# Side-chain changes in a minibinder against a bacterial nucleotidyl transferase domain

## The starting design

The starting design was a helical minibinder of 90 residues, modelled against a bacterial polymerase nucleotidyl transferase domain-containing protein.

Target sequence: MSVDHDTEAAVRRFLALITGRYDIAGAVIYGSRARGTHRPDSDVDVAVLLRGEHKRTLPTTLAMADVAYDVFFDTGIDISPLPVWIDEWEHPETSSNPDLLRNINREGVWLEYGD

Starting binder sequence: EDELEIIREILASIGNGVYSEEDLRRAVHTLLDLLLIEAEEVEEEEEEEGDDEDEEELEEEVEQLLSLYKKGRRMAKAAYRRIKEAERRR

Backbone model:
């Protein structure tokens, strides 16, 4: 399943803006847009895969949301970021929400990271 | 007077008192900065606390902050659309 051009461009802009703060291993679009069940005004759920030491999810989400709002103001595309550290991505049983990570891995649409 | 009350006042401003994209951007960034400060304080408490009862109280604080964040997202999106509709009618 593919993601439309405008959505992909907005997500890539978002990733480019945060790459200076985070060691990003990859990005996965999930949720209704990955399943094809979304409405035109649905959020774009993006799992941002991070290398390095696991930080607290809520503070990291809020810092990313600050950038996502700037992208929303510029593009109209509402990105909902979810930071996911590689250690829990590779070992979902260690996550507080292992089923979510398994669903993202199963259903998600990977973005080619890197220009 | 506490940080949560200030957060609620900013949410109300976004809902009713913001008439330009520039003002909305400022309100949203202020909201996110305050939420981040509160979230970092909760994180520090969790690192210091080790028993189950204190953990349950901290989880409630995390859920409250997450709820305020989600509410802020909905209200900012609605405000943005309201502002852009007004700009088109000029």
């Amino acid at each position: 399943m593919s993601v439309d051009h405008d959505t992909e461009a907005a997500v890539r802009r978002f990733l480019a803006l945060i790459t200076g703060r985070y060691d990003i291993a990859g990005a996965v679009i999930y949720g209704s847009r990955a399943r094809g069940t979304h409405r035109p005004d649905s959020d774009v759920d993006v799992a941002v895969l991070l290398r390095g030491e696991h930080k607290r999810t809520l503070p990291t989400t809020l810092a990313m949301a600050d950038v996502a709002y700037d992208v929303f103001f510029d593009t109209g595309i509402d990105i909902s970021p979810l930071p996911v550290w590689i250690d829990e991505w590779e070992h979902p049983e260690t996550s507080s929400n292992p089923d979510l990570l398994r669903n993202i891995n199963r259903e998600g649409v990977w973005l080619e990271y890197g220009d | 007077e506490d940080e949560l009350e200030i957060i609620r006042e900013i949410l109300a401003s976004i809902g009713n008192g913001v008439y330009s994209e520039e003002d909305l951007r400022r309100a949203v960034h202020t909201l996110l900065d305050l939420l981040l400060i509160e979230a970092e304080e909760v994180e520090e408490e969790e690192e210091e606390e080790g028993d189950d009862e204190d953990e349950e109280e901290l989880e409630e604080e995390v859920e409250q902050l997450l709820s305020l964040y989600k509410k802020g997202r909905r209200m900012a999106k609605a405000a943005y659309r309201r502002i852009k509709e007004a700009e088109r009618r000029r």

The binder's second and third helices lay along a helical stretch of the target running from Leu58 to Asp74. At one end, binder Leu24, Arg25, Val28 and Tyr80 gathered around target Phe73, while at the other, binder Glu43 and Glu46 met target Arg56. Between them, binder leucines and Tyr69 covered the helix, and binder Arg73 and Lys77 reached acidic loops nearby.

All structures and binding outcomes described here were computed, and none was measured. Each variant was built from, and compared with, the best design up to that point, termed the reference. Changes always refer to binder residues.

## Leu32Ala/Leu65Tyr/Leu66Ile

Leu32, in the second helix, rested on target Ala65, Asp66 and Tyr69. In the third helix, Leu65 packed against target Leu58 and Leu66 grazed it. On prediction, this combination seemed to hurt binding severely. No reliable bound arrangement emerged. Lost packing at position 32 or crowding by the new tyrosine could have been responsible, but the changes were not separated.

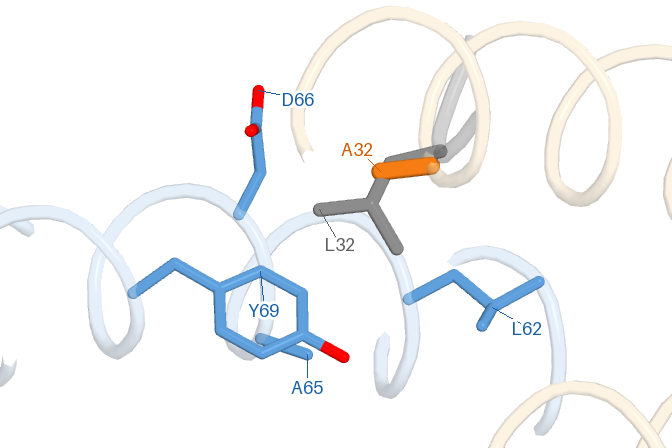
Leu32Ala beside target Leu62, Ala65, Asp66 and Tyr69, with the old side chain in gray, the new one in orange and target residues in blue. These views use one predicted model apiece and draw its polar contacts as dashes; the text follows the consensus of the predictions, so the two can differ.

## Glu56Ala

Glu56, in the third helix, had no stable contact with the target. Changing it was predicted to leave the interaction essentially alone, and the reference was kept. Alanine made no contact either, consistent with a position outside the interface.

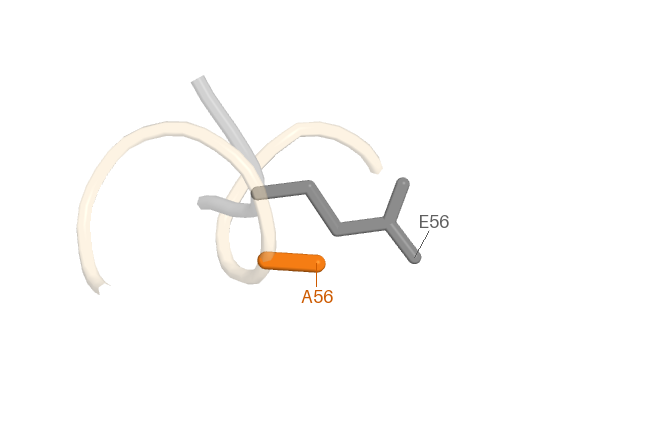
Glu56Ala, with no target residue near enough to draw.

## Leu35Ala

Leu35, in the second helix, packed against target Leu62. In silico, the variant's affinity fell far below that of the reference. The binder could no longer be placed with confidence. Alanine was probably too short to reach and shield the target leucine, suggesting that this small hydrophobic contact carried considerable weight.

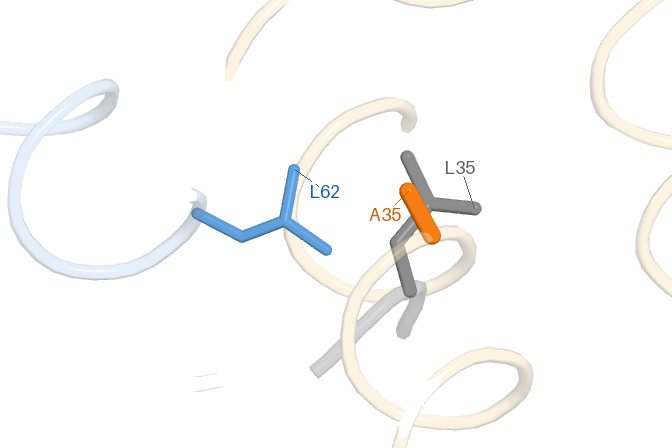
Leu35Ala beside target Leu62.

## Tyr69Arg/Gly72Ala/Arg73Leu

In the third helix, binder Tyr69 covered target Thr61, Leu62 and Ala65, and Gly72 lay at the edge of target Tyr69. Arg73 formed salt bridges with target Asp43 and Asp78, hydrogen-bonded to Ser80 and also engaged target Tyr69. The modelled interface after these changes was much less stable, with no dependable pose. Placing a charge on a largely nonpolar patch and a leucine among acids both looked unfavorable, although neither was examined alone.

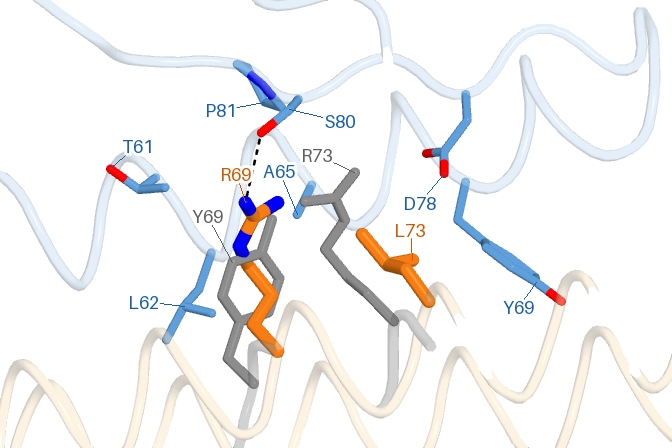
Tyr69Arg and Arg73Leu with target Thr61, Leu62, Ala65, Tyr69, Asp78, Ser80 and Pro81.

## Leu32Asn

This change replaced the leucine lying on target Ala65, Asp66 and Tyr69 with a polar residue of similar size. It appeared to help predicted binding, and the variant became the reference.

Asn32 still packed on target Tyr69 and added a hydrogen bond to the backbone of target Leu62, against which binder Leu36 now also settled. Binder Ala76 lost its packing on target Tyr69, and Arg73 its backbone hydrogen bond to that residue. The amide probably suited this partly polar site because it supplied a hydrogen bond while still filling the space.

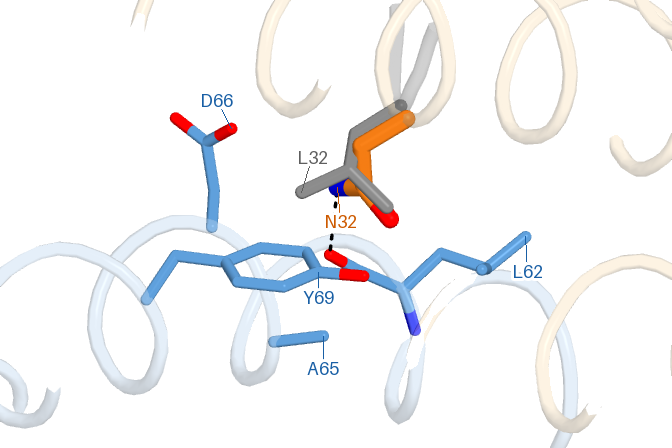
Leu32Asn among target Leu62, Ala65, Asp66 and Tyr69.

## Asp23Glu

Asp23, in the second helix, did not consistently touch the target. Lengthening it left the predicted interaction much as it was, and the change was not retained. Glutamate carried the same charge and likewise found no partner.

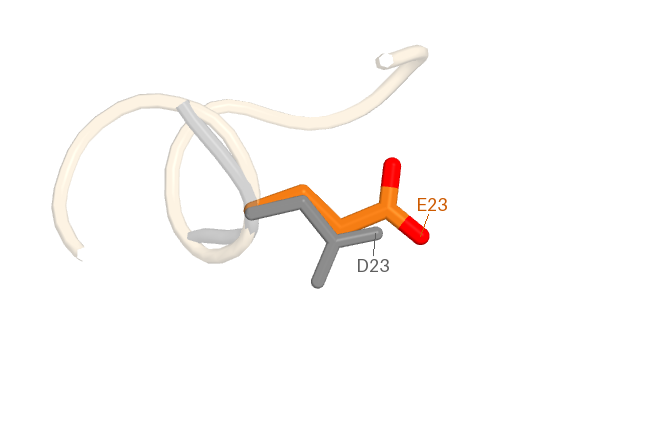
Asp23Glu, with no target residue within drawing distance.

## Glu43Ala/Gly72Leu/Tyr80Phe

Binder Glu43 lay against target Arg56, Gly72 skirted target Tyr69, and Tyr80 packed on target Phe72 and Phe73. The variant's computed affinity declined sharply, and no convincing complex was obtained. A leucine may not have fitted where glycine had been, or the acid near Arg56 may have been missed; this variant could not distinguish these from an effect at position 80.

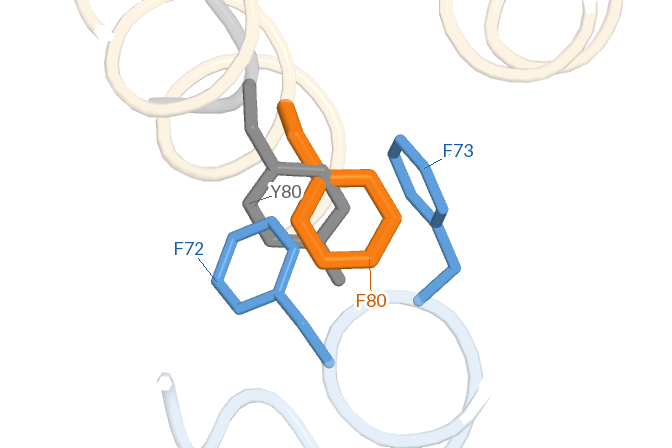
Tyr80Phe beside target Phe72 and Phe73.

## Glu47Asp

Glu47, late in the second helix, made only glancing contact with target Arg56. The predicted interface was about as stable as before, so the reference stood. Asp47 did form a salt bridge with Arg56, but such pairs often yield little at an exposed edge, where water competes for both charges.

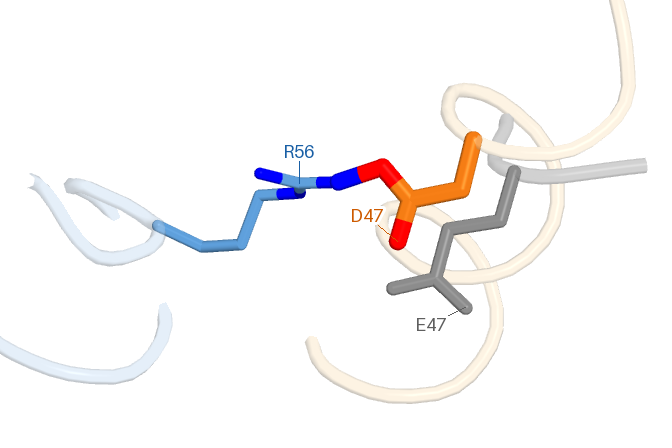
Glu47Asp beside target Arg56.

## Glu46Met/Glu47Asp/Leu66Tyr

In the reference, Glu46 no longer held a steady contact, Glu47 brushed target Arg56, and Leu66 only just reached target Leu58. Together the changes seemed to improve predicted binding, and all three were carried forward.

Met46 stayed clear of the target, Asp47 again paired with Arg56, and Tyr66 packed on target Leu58. Fuller coverage of that leucine by a ring was a plausible contribution, given that Glu47Asp alone had been neutral, but the tyrosine's effect was not isolated.

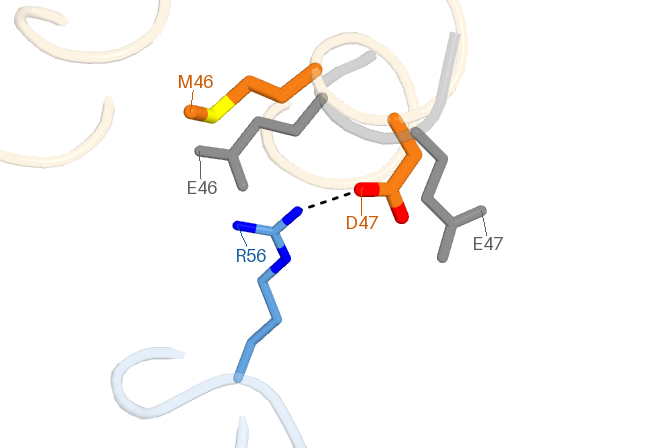
Glu47Asp and Glu46Met near target Arg56.

## Asn32Lys/Asp33Arg/Ala76Pro

Asn32 bonded to the backbone of target Leu62 and packed on target Tyr69. Asp33 sat near the like-charged target Asp66, and Ala76 lightly touched target Tyr69. The combination was predicted to weaken the interaction greatly, leaving no credible pose. Arginine might have complemented Asp66, but lysine may have been too long for position 32 and proline could have disrupted the third helix. Their separate effects remained unknown.

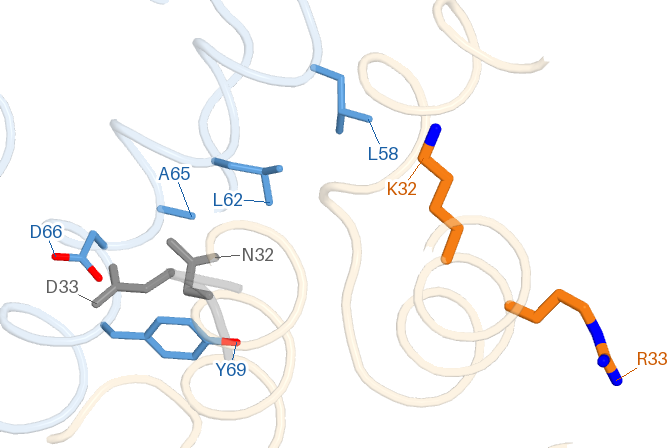
Asn32Lys and Asp33Arg laid onto the reference pose, with target Leu58, Leu62, Ala65, Asp66 and Tyr69.

## Asp2Thr/Lys70Met/Arg90Gln

Asp2 in the first helix, Lys70 in the third and Arg90 at the chain's end all lacked steady target contacts. In silico, affinity improved, and this variant became the reference. None of the new residues engaged the target consistently either, so the contacts did not explain the gain, and no single change could be credited.

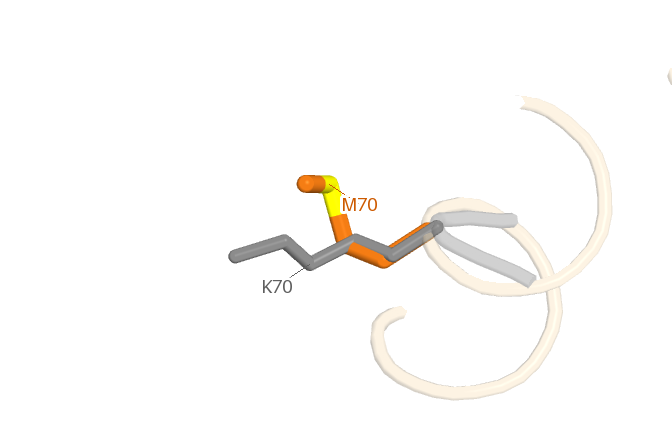
Lys70Met, with no target residue close enough to show.

## Arg81Phe

Arg81, in the third helix, formed a salt bridge with target Asp41. The modelled interface remained about as stable, and the change was not adopted. Phe81 merely grazed target Gly76, while binder Lys77 gained packing on Asp41. The peripheral salt bridge was apparently dispensable, perhaps because Lys77 still engaged that loop.

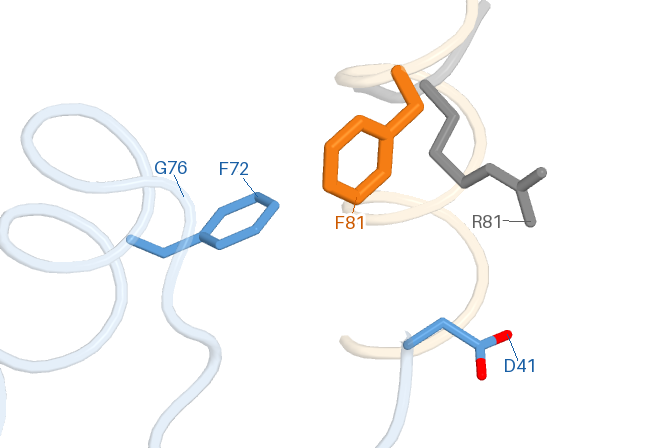
Arg81Phe with target Asp41, Phe72 and Gly76.

## Val62Asp

Binder Val62, in the third helix, packed on target Leu58. Introducing an acid there seemed to hurt predicted binding, and the valine was kept.

Asp62 remained against target Leu58 and formed a salt bridge with target Arg56, but binder Asp47 lost its own bridge to that arginine. Binder Ala39 left target Leu58 for a backbone hydrogen bond with Arg56, and Glu43 left target Pro59. New packing of binder Asn32 on target Leu62, and of binder Leu58 on Arg56, did not compensate. The change probably traded one ion pair for another while putting a charge against a nonpolar surface.

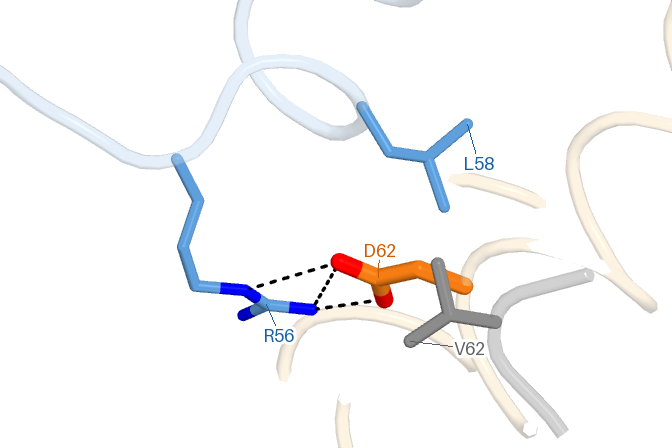
Val62Asp beside target Arg56 and Leu58.

## Tyr80Phe

Here the tyrosine lying on target Phe72 and Phe73 lost its hydroxyl, with no accompanying change. The predicted interaction was essentially unaffected, and the reference was retained. Phe80 packed on the same rings, although binder Glu21 lost contact with Phe73. The hydroxyl therefore seemed unnecessary, which pointed tentatively to Glu43Ala or Gly72Leu as the source of the earlier loss.

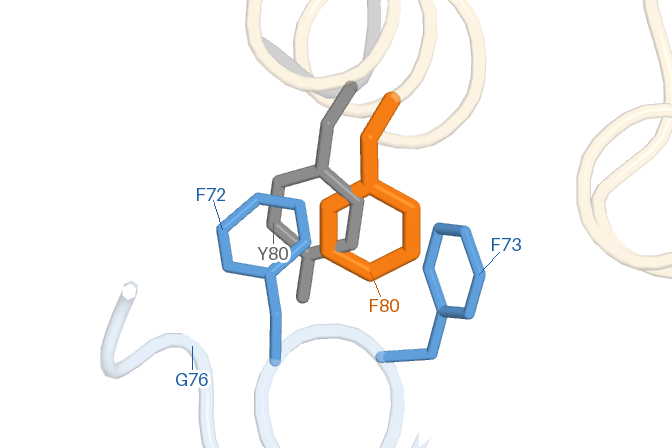
Tyr80Phe with target Phe72, Phe73 and Gly76.

## Leu35Ala/Glu43Val/Tyr69Met

Leu35 contacted target Leu62, Glu43 paired with target Arg56 and lay on Pro59, and binder Tyr69 covered target Thr61, Leu62 and Ala65. Computed affinity dropped far below the reference, and no trustworthy placement was found. Leu35Ala alone had produced a similar result, so little could be inferred about the other two changes.

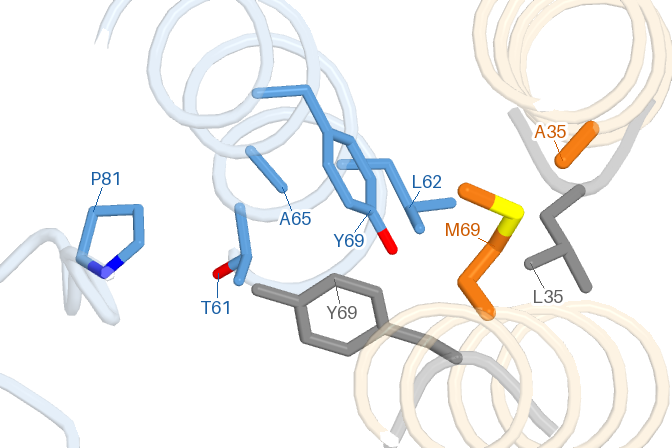
Tyr69Met and Leu35Ala with target Thr61, Leu62, Ala65, Tyr69 and Pro81.

## Leu35Gly

This change removed the side chain that packed on target Leu62 altogether. The predicted interface was far less stable, again without a well-defined pose. As with alanine, the likely cause was lost hydrophobic packing, and glycine may also have loosened the helix.

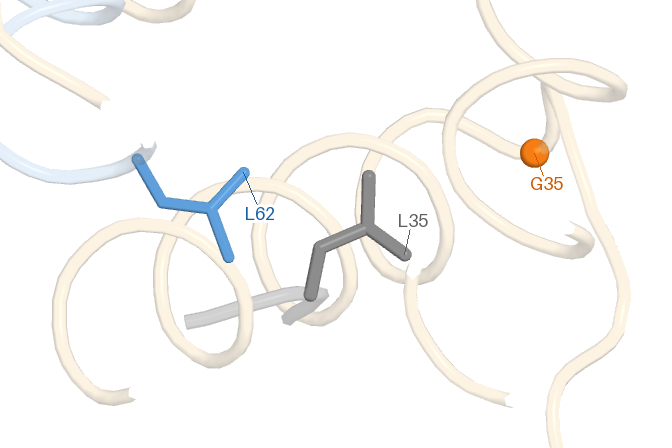
Leu35Gly laid onto the reference pose, beside target Leu62.

## The resulting design and what the target favors

The best design combined Asp2Thr/Leu32Asn/Glu46Met/Glu47Asp/Leu66Tyr/Lys70Met/Arg90Gln. It was predicted to bind far better than the starting design, through a confidently modelled interface.

Final binder sequence: ETELEIIREILASIGNGVYSEEDLRRAVHTLNDLLLIEAEEVEEEMDEEGDDEDEEELEEEVEQLYSLYMKGRRMAKAAYRRIKEAERRQ

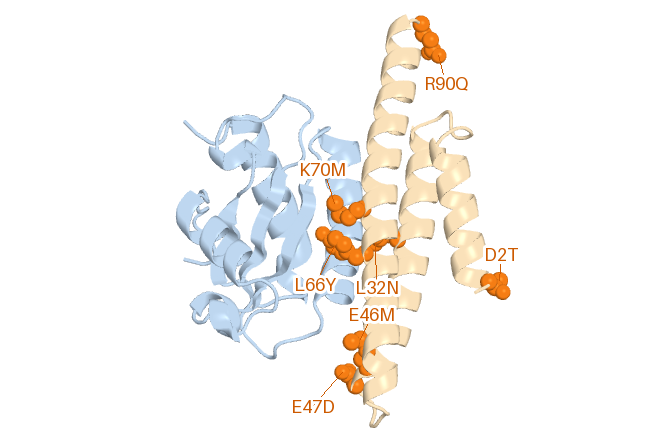
The whole final complex, with the target in pale blue, the binder in pale orange and side chains that differ from the start as orange spheres.

The predictions favored close nonpolar coverage of the target helix. The clearest requirement was a leucine-sized side chain at binder position 35, against target Leu62. Beside it, a compact amide able to bond to the target backbone was preferred to leucine at position 32. Target Leu58 was best served by largely nonpolar neighbors, namely Val62 and, less certainly, Tyr66. At position 80, either tyrosine or phenylalanine suited target Phe72 and Phe73.

The best model also kept binder Tyr69 over target Thr61, Leu62 and Ala65, basic Arg73 and Lys77 against target Asp43 and Asp78, and acids at positions 43 and 47 near target Arg56. Their individual importance was not established, and gaining or losing a peripheral salt bridge made little predicted difference.

The predictions argued most directly against alanine or glycine at binder position 35 and against an acid beside target Leu58. On the weaker evidence of combined changes, they also discouraged alanine or lysine at position 32, added bulk at positions 65 and 72, proline within the third helix, and the loss of binder Glu43, Tyr69 or Arg73.